Reading mutations in a minibinder against a Propionibacteriales kinase

The target is a kinase from Propionibacteriales, and the sequence shown may be only one domain of it.

Target sequence: MATAHLIHGYIGAGKTTFASRLELSEFAVRFTSDDWLAMVWYGTEAAAQPDVPTVHARVEAVMLPVWTRCLTLGVDVVLDLGFWSRASRDAARATVARCGATSRLYDVRCDVEIAWRRVERRNHEHGPTLRMTRDTFDVLRARFEPLESDENHILVET

Starting binder sequence: SNRANFLEIFGTYVEFILAHLMDDKELIKQLNELGFLFFKWDDSTDEKEKEKLKKEFDKVDKKFDKTFLKAAAKNAKKEKAEKQ

Structure prediction before any mutation:
Amino acid sequence: MATAHLIHGYIGAGKTTFASRLELSEFAVRFTSDDWLAMVWYGTEAAAQPDVPTVHARVEAVMLPVWTRCLTLGVDVVLDLGFWSRASRDAARATVARCGATSRLYDVRCDVEIAWRRVERRNHEHGPTLRMTRDTFDVLRARFEPLESDENHILVET
Amino acid sequence: SNRANFLEIFGTYVEFILAHLMDDKELIKQLNELGFLFFKWDDSTDEKEKEKLKKEFDKVDKKFDKTFLKAAAKNAKKEKAEKQ
Repeated sequence: MATAHLIHGYIGAGKTTFASRLELSEFAVRFTSDDWLAMVWYGTEAAAQPDVPTVHARVEAVMLPVWTRCLTLGVDVVLDLGFWSRASRDAARATVARCGATSRLYDVRCDVEIAWRRVERRNHEHGPTLRMTRDTFDVLRARFEPLESDENHILVET
Repeated sequence: SNRANFLEIFGTYVEFILAHLMDDKELIKQLNELGFLFFKWDDSTDEKEKEKLKKEFDKVDKKFDKTFLKAAAKNAKKEKAEKQ
């Protein structure tokens, strides 16, 4: 019976670092939505500017069959997909159950000021950086739906 | 890496905007421009081209933050009104 590891966490919490560690320790296949976005986006240079909604829809259409097939074949997966909303967590848990697999939910968190400092540090890298102001960081956090009391999980402090 | 850092933030904006701000055409356009400029920069081996792309990216990035905050504030007011 395969396990799907669902990674929940906000910007700067260290989700991808944890997911990468878990991938190795569990001998799982890691799915980070950012990597898939990059793969679909990359190589469309001749098409000028790709349409973000279309690229996103294509990523979803490809990613879901791949990780559900992993589960049906008995291969563990790490879903580093944010899972900000209760609805997205519910949908993923239901999909995993339909594959005959078990879900494990991780709450990856750190102090909000530490998370902000990680984001702020990235703002100062060379090359183009998508600089996130503190105001924007706070706006996005307001839409982050924390795990509810009925959602069993493993706490990961970073 | 520049790519990993960009993708974390960019991916977050993609998810949020598609979930909550899909009707803001200017915001979508700016998001598309940022992705395009970043990947052209990342793929380029010409230092002068990379410098030009970075300057253009930074200009769009400044506008994007303002456009995003305005759209998010408008959306928050709309949601509050709908809860009544």

Every structure and every outcome below is computed, not measured, so whether any of these designs really binds is unknown.

Would the V14T, I28F, D43K mutant bind the target better or worse than the starting design?

Prediction: better. In the binder's first helix, Val14 packs against the target's Val52 and His56; Thr14 keeps only Val52. In the second helix, Phe28 adds Val52 to the contact Ile28 had with Pro53, and Lys43 adds a hydrogen bond to the backbone of the target's Tyr42, which Asp43 only packed against. The three mutations came together, so none can claim the gain. All three are carried forward.

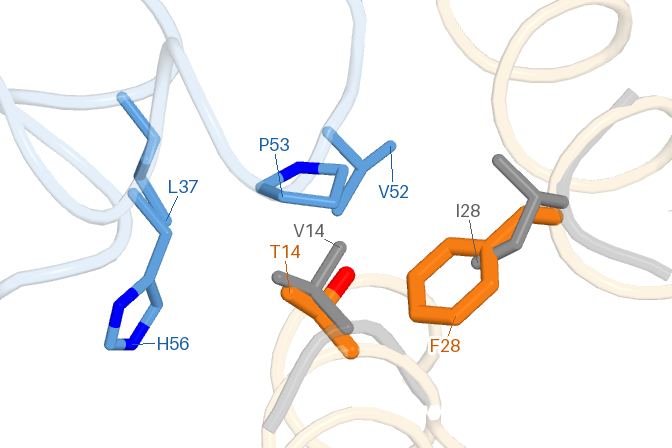
V14T and I28F near the target's Leu37, Val52, Pro53 and His56, with old side chains gray, new ones orange and target residues blue. Each close-up shows one of several predicted models, with close polar atoms joined by dashes; a bond that most other predictions lack is treated as absent in the text.

Which better describes the N2D, F38A, N75L mutant: a stronger binder than the best design so far, or a weaker one?

Prediction: a weaker one. Asn2, at the start of helix 1, hydrogen-bonds to the backbone of the target's His126; Asp2 loses that and sits near Glu125. Ala38 in helix 2 still touches Pro128, and Leu75 in helix 3 now packs on Arg143. A likely contributor is the like charge of Asp2 and Glu125, though the mutations aren't separated. The best design stays as it was.

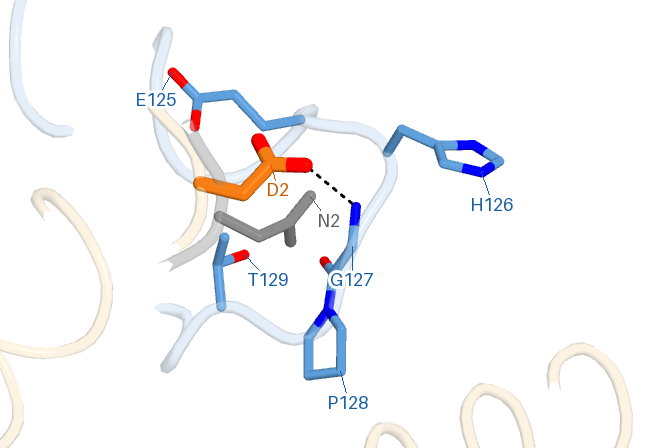
N2D beside the target's Glu125, His126, Gly127, Pro128 and Thr129.

How is the thermodynamic favourability of binding affected by F6Y, D61E and E79Q together?

Prediction: it goes down. Tyr6 in helix 1 still packs on the target's Leu130, and Glu61 in helix 3 keeps both the Leu130 contact and the hydrogen bond to the backbone of Arg131 that Asp61 had. Further along helix 3, Glu79 forms a salt bridge with the target's Arg143, while Gln79 hardly meets it. Losing that charge pair may be part of the cost, but the trial doesn't isolate it. Nothing is carried forward.

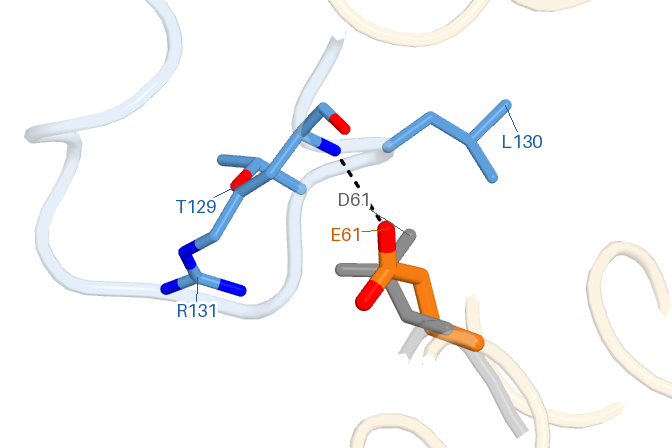
D61E beside the target's Thr129, Leu130 and Arg131.

I'm deciding whether to order the H20W, W41Y, E79M variant of this binder. Does it bind better or worse than the best design so far?

Prediction: much worse. In the best design so far, His20 (helix 1) packs on and hydrogen-bonds to the target's Arg143, Trp41 (helix 2) packs on Gly127 and Pro128, and Glu79 (helix 3) pairs with Arg143. The mutant has no reliable predicted placement, so its new contacts can't be read. Uncharged Met79 cannot replace the salt bridge, which may contribute. The best design is unchanged.

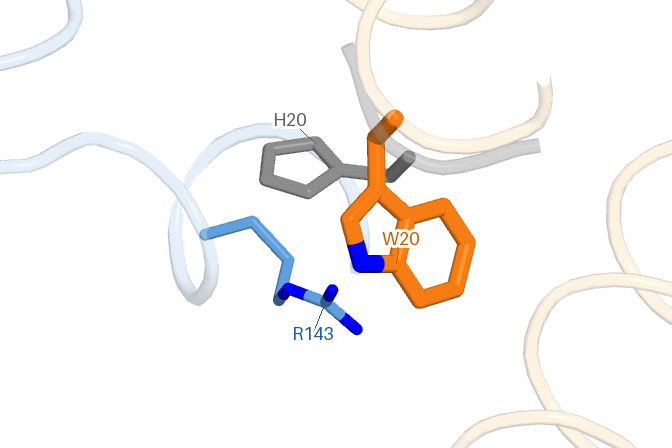
H20W near the target's Arg143, with the mutant laid onto the earlier design's pose.

If we make L18M, F64M and E79K, do we lose affinity?

Prediction: yes, affinity falls a great deal. Leu18, in helix 1, packs on the target's Pro53 and His56. Phe64, in helix 3, has only a marginal contact with Leu130, and Glu79 pairs with Arg143. The mutant's binding position can't be modelled with confidence. Lys79 would put a positive charge where a negative one faced Arg143, a plausible but unisolated reason. The mutant is set aside.

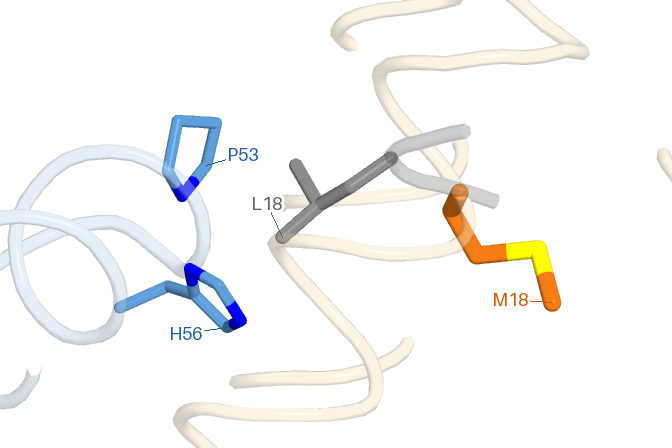
L18M near the target's Pro53 and His56, with the mutant laid onto the earlier design's pose.

Do R3M, L18I and N75Q favour binding or disfavour it?

Prediction: neither, it seems; the mutant is about the same. Met3, in helix 1, gives up Arg3's hydrogen bond to the target's Tyr42. Ile18 keeps Leu18's contacts with Pro53 and His56, and Gln75 in helix 3 brushes Arg143 as lightly as Asn75 did. Ile and Leu are similar in size and greasiness, which may be why this swap looks harmless in this company. The best design stays put.

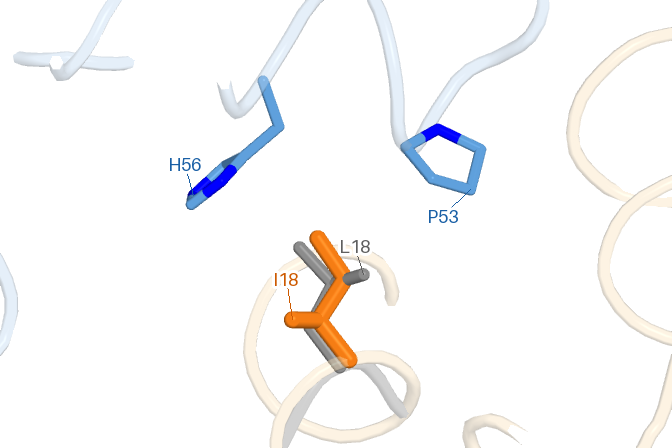
L18I beside the target's Pro53 and His56.

Would the F39Y mutant bind the target better or worse than the best design so far?

Prediction: worse. This mutation is alone, so the drop belongs to it. Phe39, in helix 2, packs on the target's Ala38, Trp41 and Tyr42. Tyr39 gains a hydrogen bond to the backbone of Tyr42 but loses Ala38 and Trp41. The added polar group probably doesn't repay the lost greasy contact. Phe39 stays.

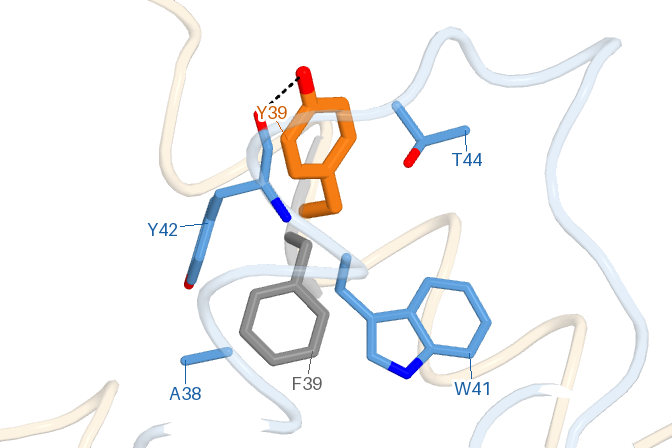
F39Y among the target's Ala38, Trp41, Tyr42 and Thr44.

Which better describes the F64Y mutant: a stronger binder than the best design so far, or a weaker one?

Prediction: a much weaker one, again from a single mutation. Phe64, in helix 3, only grazes the target's Leu130, and no trustworthy position emerges for the Tyr64 mutant. So slight a contact doesn't explain so large a drop, and the cause stays open. Phe64 is kept.

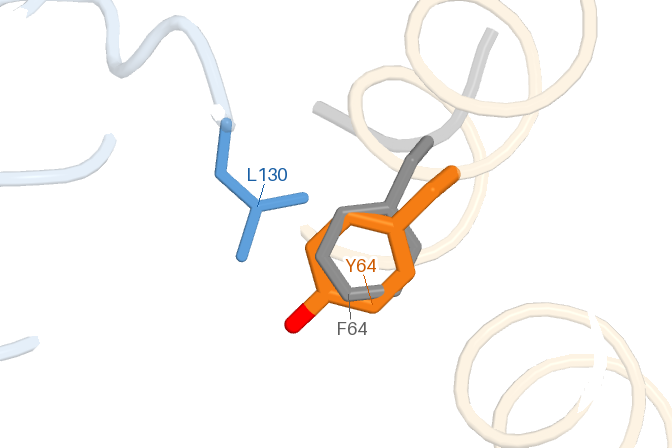
F64Y near the target's Leu130, with the mutant laid onto the earlier design's pose.

How is the thermodynamic favourability of binding affected by N5K, W41Y and L69E together?

Prediction: it goes down sharply. Asn5, in helix 1, packs on the target's Arg122 and hydrogen-bonds to Arg122 and Glu125. Trp41 packs on Gly127 and Pro128, and Leu69, in helix 3, on Asp135 and Thr136. The mutant's own contacts can't be modelled dependably. Lys5 near Arg122 and Glu69 near Asp135 both bring like charges close, a possible cause that this combination can't prove. The best design holds.

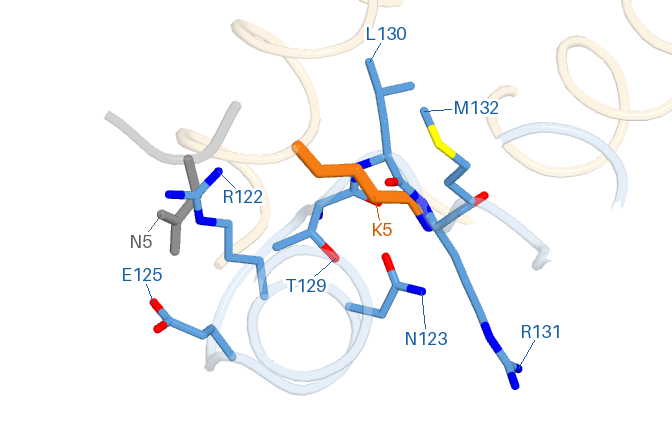
N5K near the target's Arg122, Asn123, Glu125 and Thr129 to Met132, with the mutant laid onto the earlier design's pose.

I'm deciding whether to order the L18K, H20F, F36R variant. Does it bind better or worse than the best design so far?

Prediction: much worse. Leu18 packs on the target's Pro53 and His56, His20 packs on and hydrogen-bonds to Arg143, and Phe36, in helix 2, packs on Gln49. What replaces these contacts is unclear, because the predicted placement is unreliable. Lys18 and Arg36 put charge where greasy side chains sat, which may hurt, though the shares can't be divided. No mutation is kept.

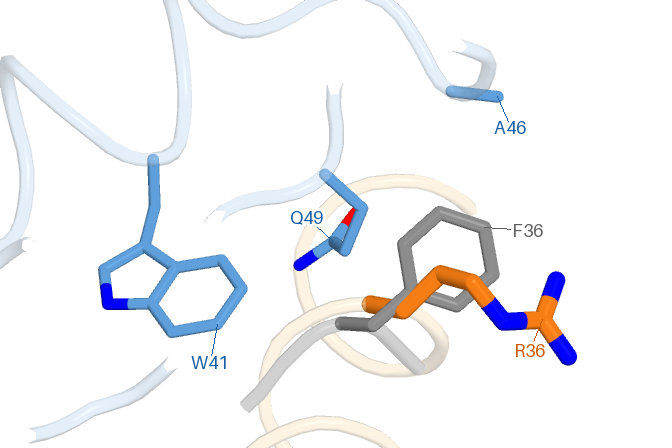
F36R near the target's Trp41, Ala46 and Gln49, with the mutant laid onto the earlier design's pose.

If we make F10L, Y13R and L18K, all in helix 1, do we lose affinity?

Prediction: yes, a great deal, and this time the contacts can be read. Phe10 packs on the target's Leu130, whereas Leu10 touches Tyr42 instead. Tyr13 packs on Leu130, Met132 and Thr136; Arg13 has only a hydrogen bond to the backbone of Arg131. Lys18 loses Pro53, keeps His56 and gains a salt bridge with Glu60. The new polar contacts probably don't make up for the greasy packing lost across the trio. The best design is unchanged.

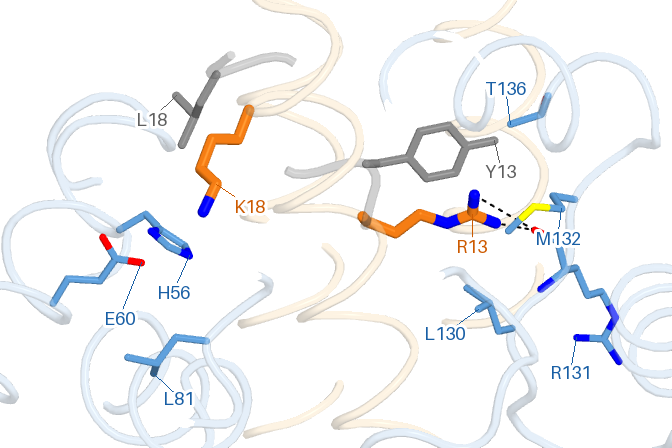
Y13R and L18K near the target's His56, Glu60, Leu81, Leu130, Arg131, Met132 and Thr136.

Does I9F favour binding or disfavour it?

Prediction: it disfavours it. Ile9, in helix 1, packs on the target's Leu130. Phe9 touches more: Val119, Arg122, Leu130 and Met132. More contacts, then, don't guarantee a better prediction. The larger ring may fit poorly here, but the contacts alone don't show it. Ile9 remains.

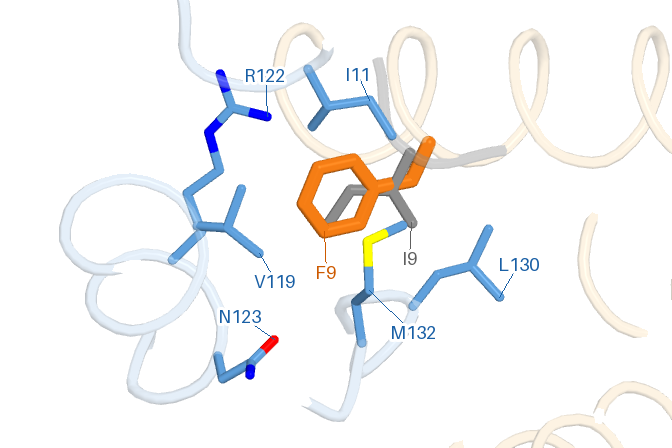
I9F among the target's Ile11, Val119, Arg122, Asn123, Leu130 and Met132.

Would the F36W, F57D, E79Y mutant bind the target better or worse than the best design so far?

Prediction: much worse. Phe36 packs on the target's Gln49, Phe57, in helix 3, packs on Pro128, Thr129 and Leu130, and Glu79 pairs with Arg143. The model can't place the mutant convincingly. Asp57 would put a charge where an aromatic ring packed, a likely burden, but three changes share the result. The mutant is dropped.

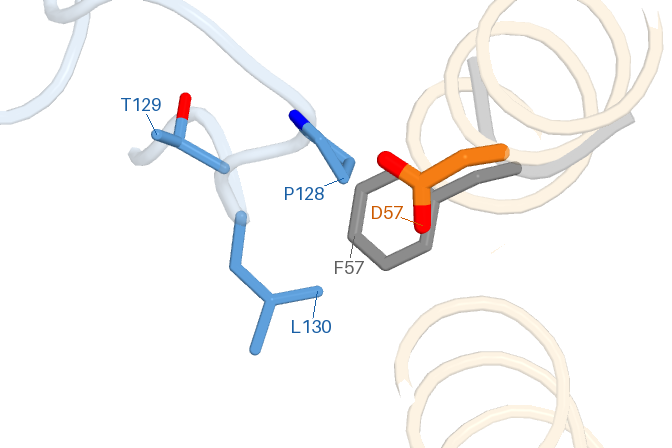
F57D near the target's Pro128, Thr129 and Leu130, with the mutant laid onto the earlier design's pose.

Which better describes the F28I mutant, which restores the starting residue: a stronger binder than the best design so far, or a weaker one?

Prediction: a stronger one. Phe28, in helix 2, packs on the target's Val52 and Pro53; Ile28 keeps only Pro53. Elsewhere, Ile9 gains Arg122, Met22 gains Pro53 and Phe64 gains Leu130. The smaller side chain may let its surroundings settle better. The first trial's gain therefore need not have come from Phe28. Ile28 is carried forward, alongside Thr14 and Lys43.

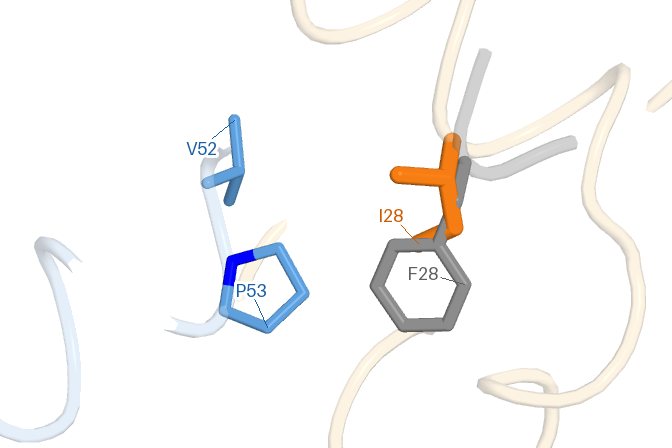
F28I beside the target's Val52 and Pro53.

How is the thermodynamic favourability of binding affected by N5D, I9S and A76E together?

Prediction: it goes up. Asp5 exchanges Asn5's hydrogen bonds for a salt bridge with the target's Arg122, despite sitting close to the like-charged Glu125. Ser9 hydrogen-bonds to Arg122 and still packs on Leu130. Residue 76, in helix 3, has no steady target contact before or after. Asp5's charge match with Arg122 is a plausible source of the gain, but no mutation is tested alone. All three join the best design so far.

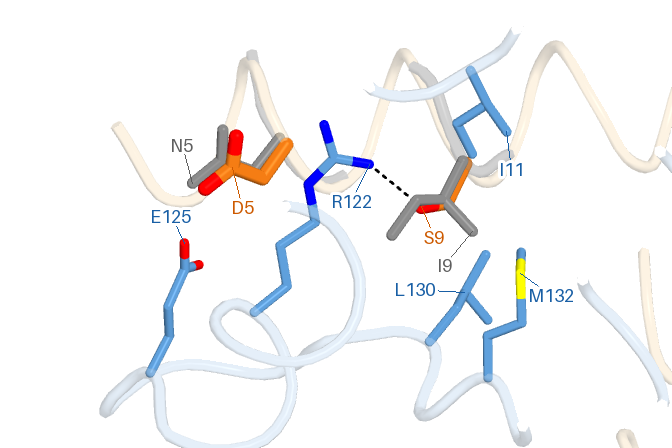
N5D and I9S near the target's Ile11, Arg122, Glu125, Leu130 and Met132.

I'm deciding whether to order the L69N variant. Does it bind better or worse than the best design so far?

Prediction: worse. Leu69 packs on the target's Asp135 and Thr136; Asn69 swaps that for a hydrogen bond to Thr136. Nearby in helix 3, Asp65 loses its hydrogen bonds to Thr133. The polar side chain probably gives up more greasy contact than its new bond returns. Leu69 stays.

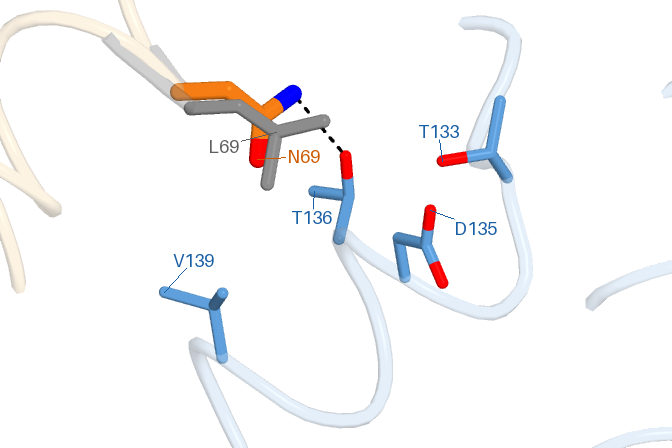
L69N near the target's Thr133, Asp135, Thr136 and Val139.

If we make S9L, F36L and W41F, do we lose affinity?

Prediction: no, affinity is kept, at about the same level. Leu9 loses the hydrogen bond to the target's Arg122 but still packs on Leu130. Leu36 keeps Phe36's contact with Ala46, and Phe41 keeps Pro128 while losing Gly127. All three new side chains are greasy, which may preserve enough packing, though gains and losses could also cancel. The best design isn't replaced.

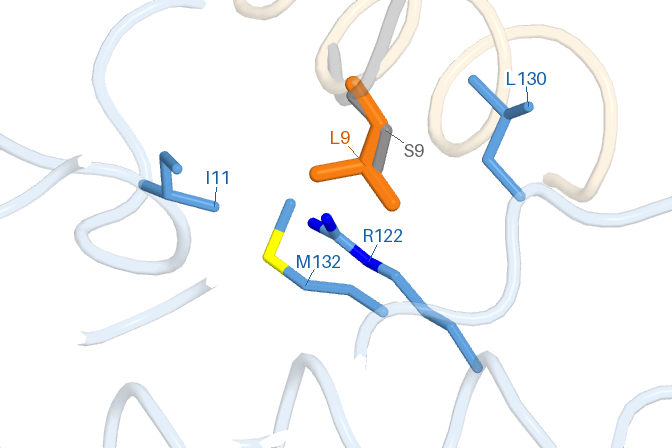
S9L near the target's Ile11, Arg122, Leu130 and Met132.

Do E15R, F16Y and E79Y favour binding or disfavour it?

Prediction: they disfavour it strongly. Glu15, in helix 1, packs on the target's His56, its neighbour Phe16 on Val139, Leu140 and Arg143, and Glu79 pairs with Arg143. The mutant's predicted placement is too uncertain to show what follows. Tyr79 has no negative charge to offer Arg143, one possible reason among three changes. The best design stands.

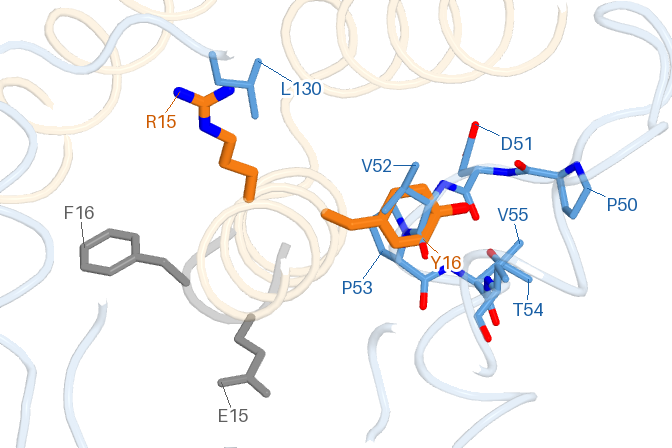
E15R and F16Y near the target's Pro50 to Val55 and Leu130, with the mutant laid onto the earlier design's pose.

The best design overall is therefore the N5D, I9S, A76E mutant, which also carries V14T and D43K. It is predicted to bind far better than the starting design.

Final binder sequence: SNRADFLESFGTYTEFILAHLMDDKELIKQLNELGFLFFKWDKSTDEKEKEKLKKEFDKVDKKFDKTFLKAAAKNEKKEKAEKQ

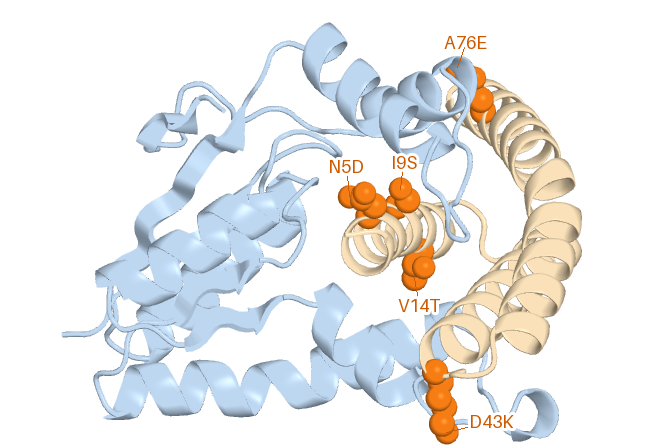
The whole final complex, with the target pale blue, the binder pale orange and the side chains that differ from the start as orange spheres.

What does this target want from a binder? The predictions favor a greasy core. Phe10 and Tyr13 in helix 1 and Phe57 in helix 3 meet the target's Leu130 and its surroundings, Leu18 meets Pro53, and Leu69 meets Asp135 and Thr136. The solo trials speak most clearly: keep Phe at 39 and 64, Leu rather than Asn at 69, and Ile rather than Phe at 28. Ile can probably stand in for Leu18, and Leu for Phe36, since each appears in a mutant that holds level.

Around that core, charge should match. A negative residue at 5 suits the target's Arg122, and Glu79 suits Arg143; every mutant that replaces Glu79 is predicted to be worse, though always alongside other changes. Position 9 accepts Ser or Leu in combinations, while Phe alone is predicted to hurt. Thr14 and Lys43 are part of the best design, but their separate worth is untested.

The predictions advise against charged residues in the greasy patches, such as Lys18, Arg36 or Asp57, and against positive charge facing Arg122 or Arg143. These cautions come from combined mutations, so they are leanings, not rules. They also suggest not trusting a new hydrogen bond, or a longer list of contacts, to pay for packing that already fits.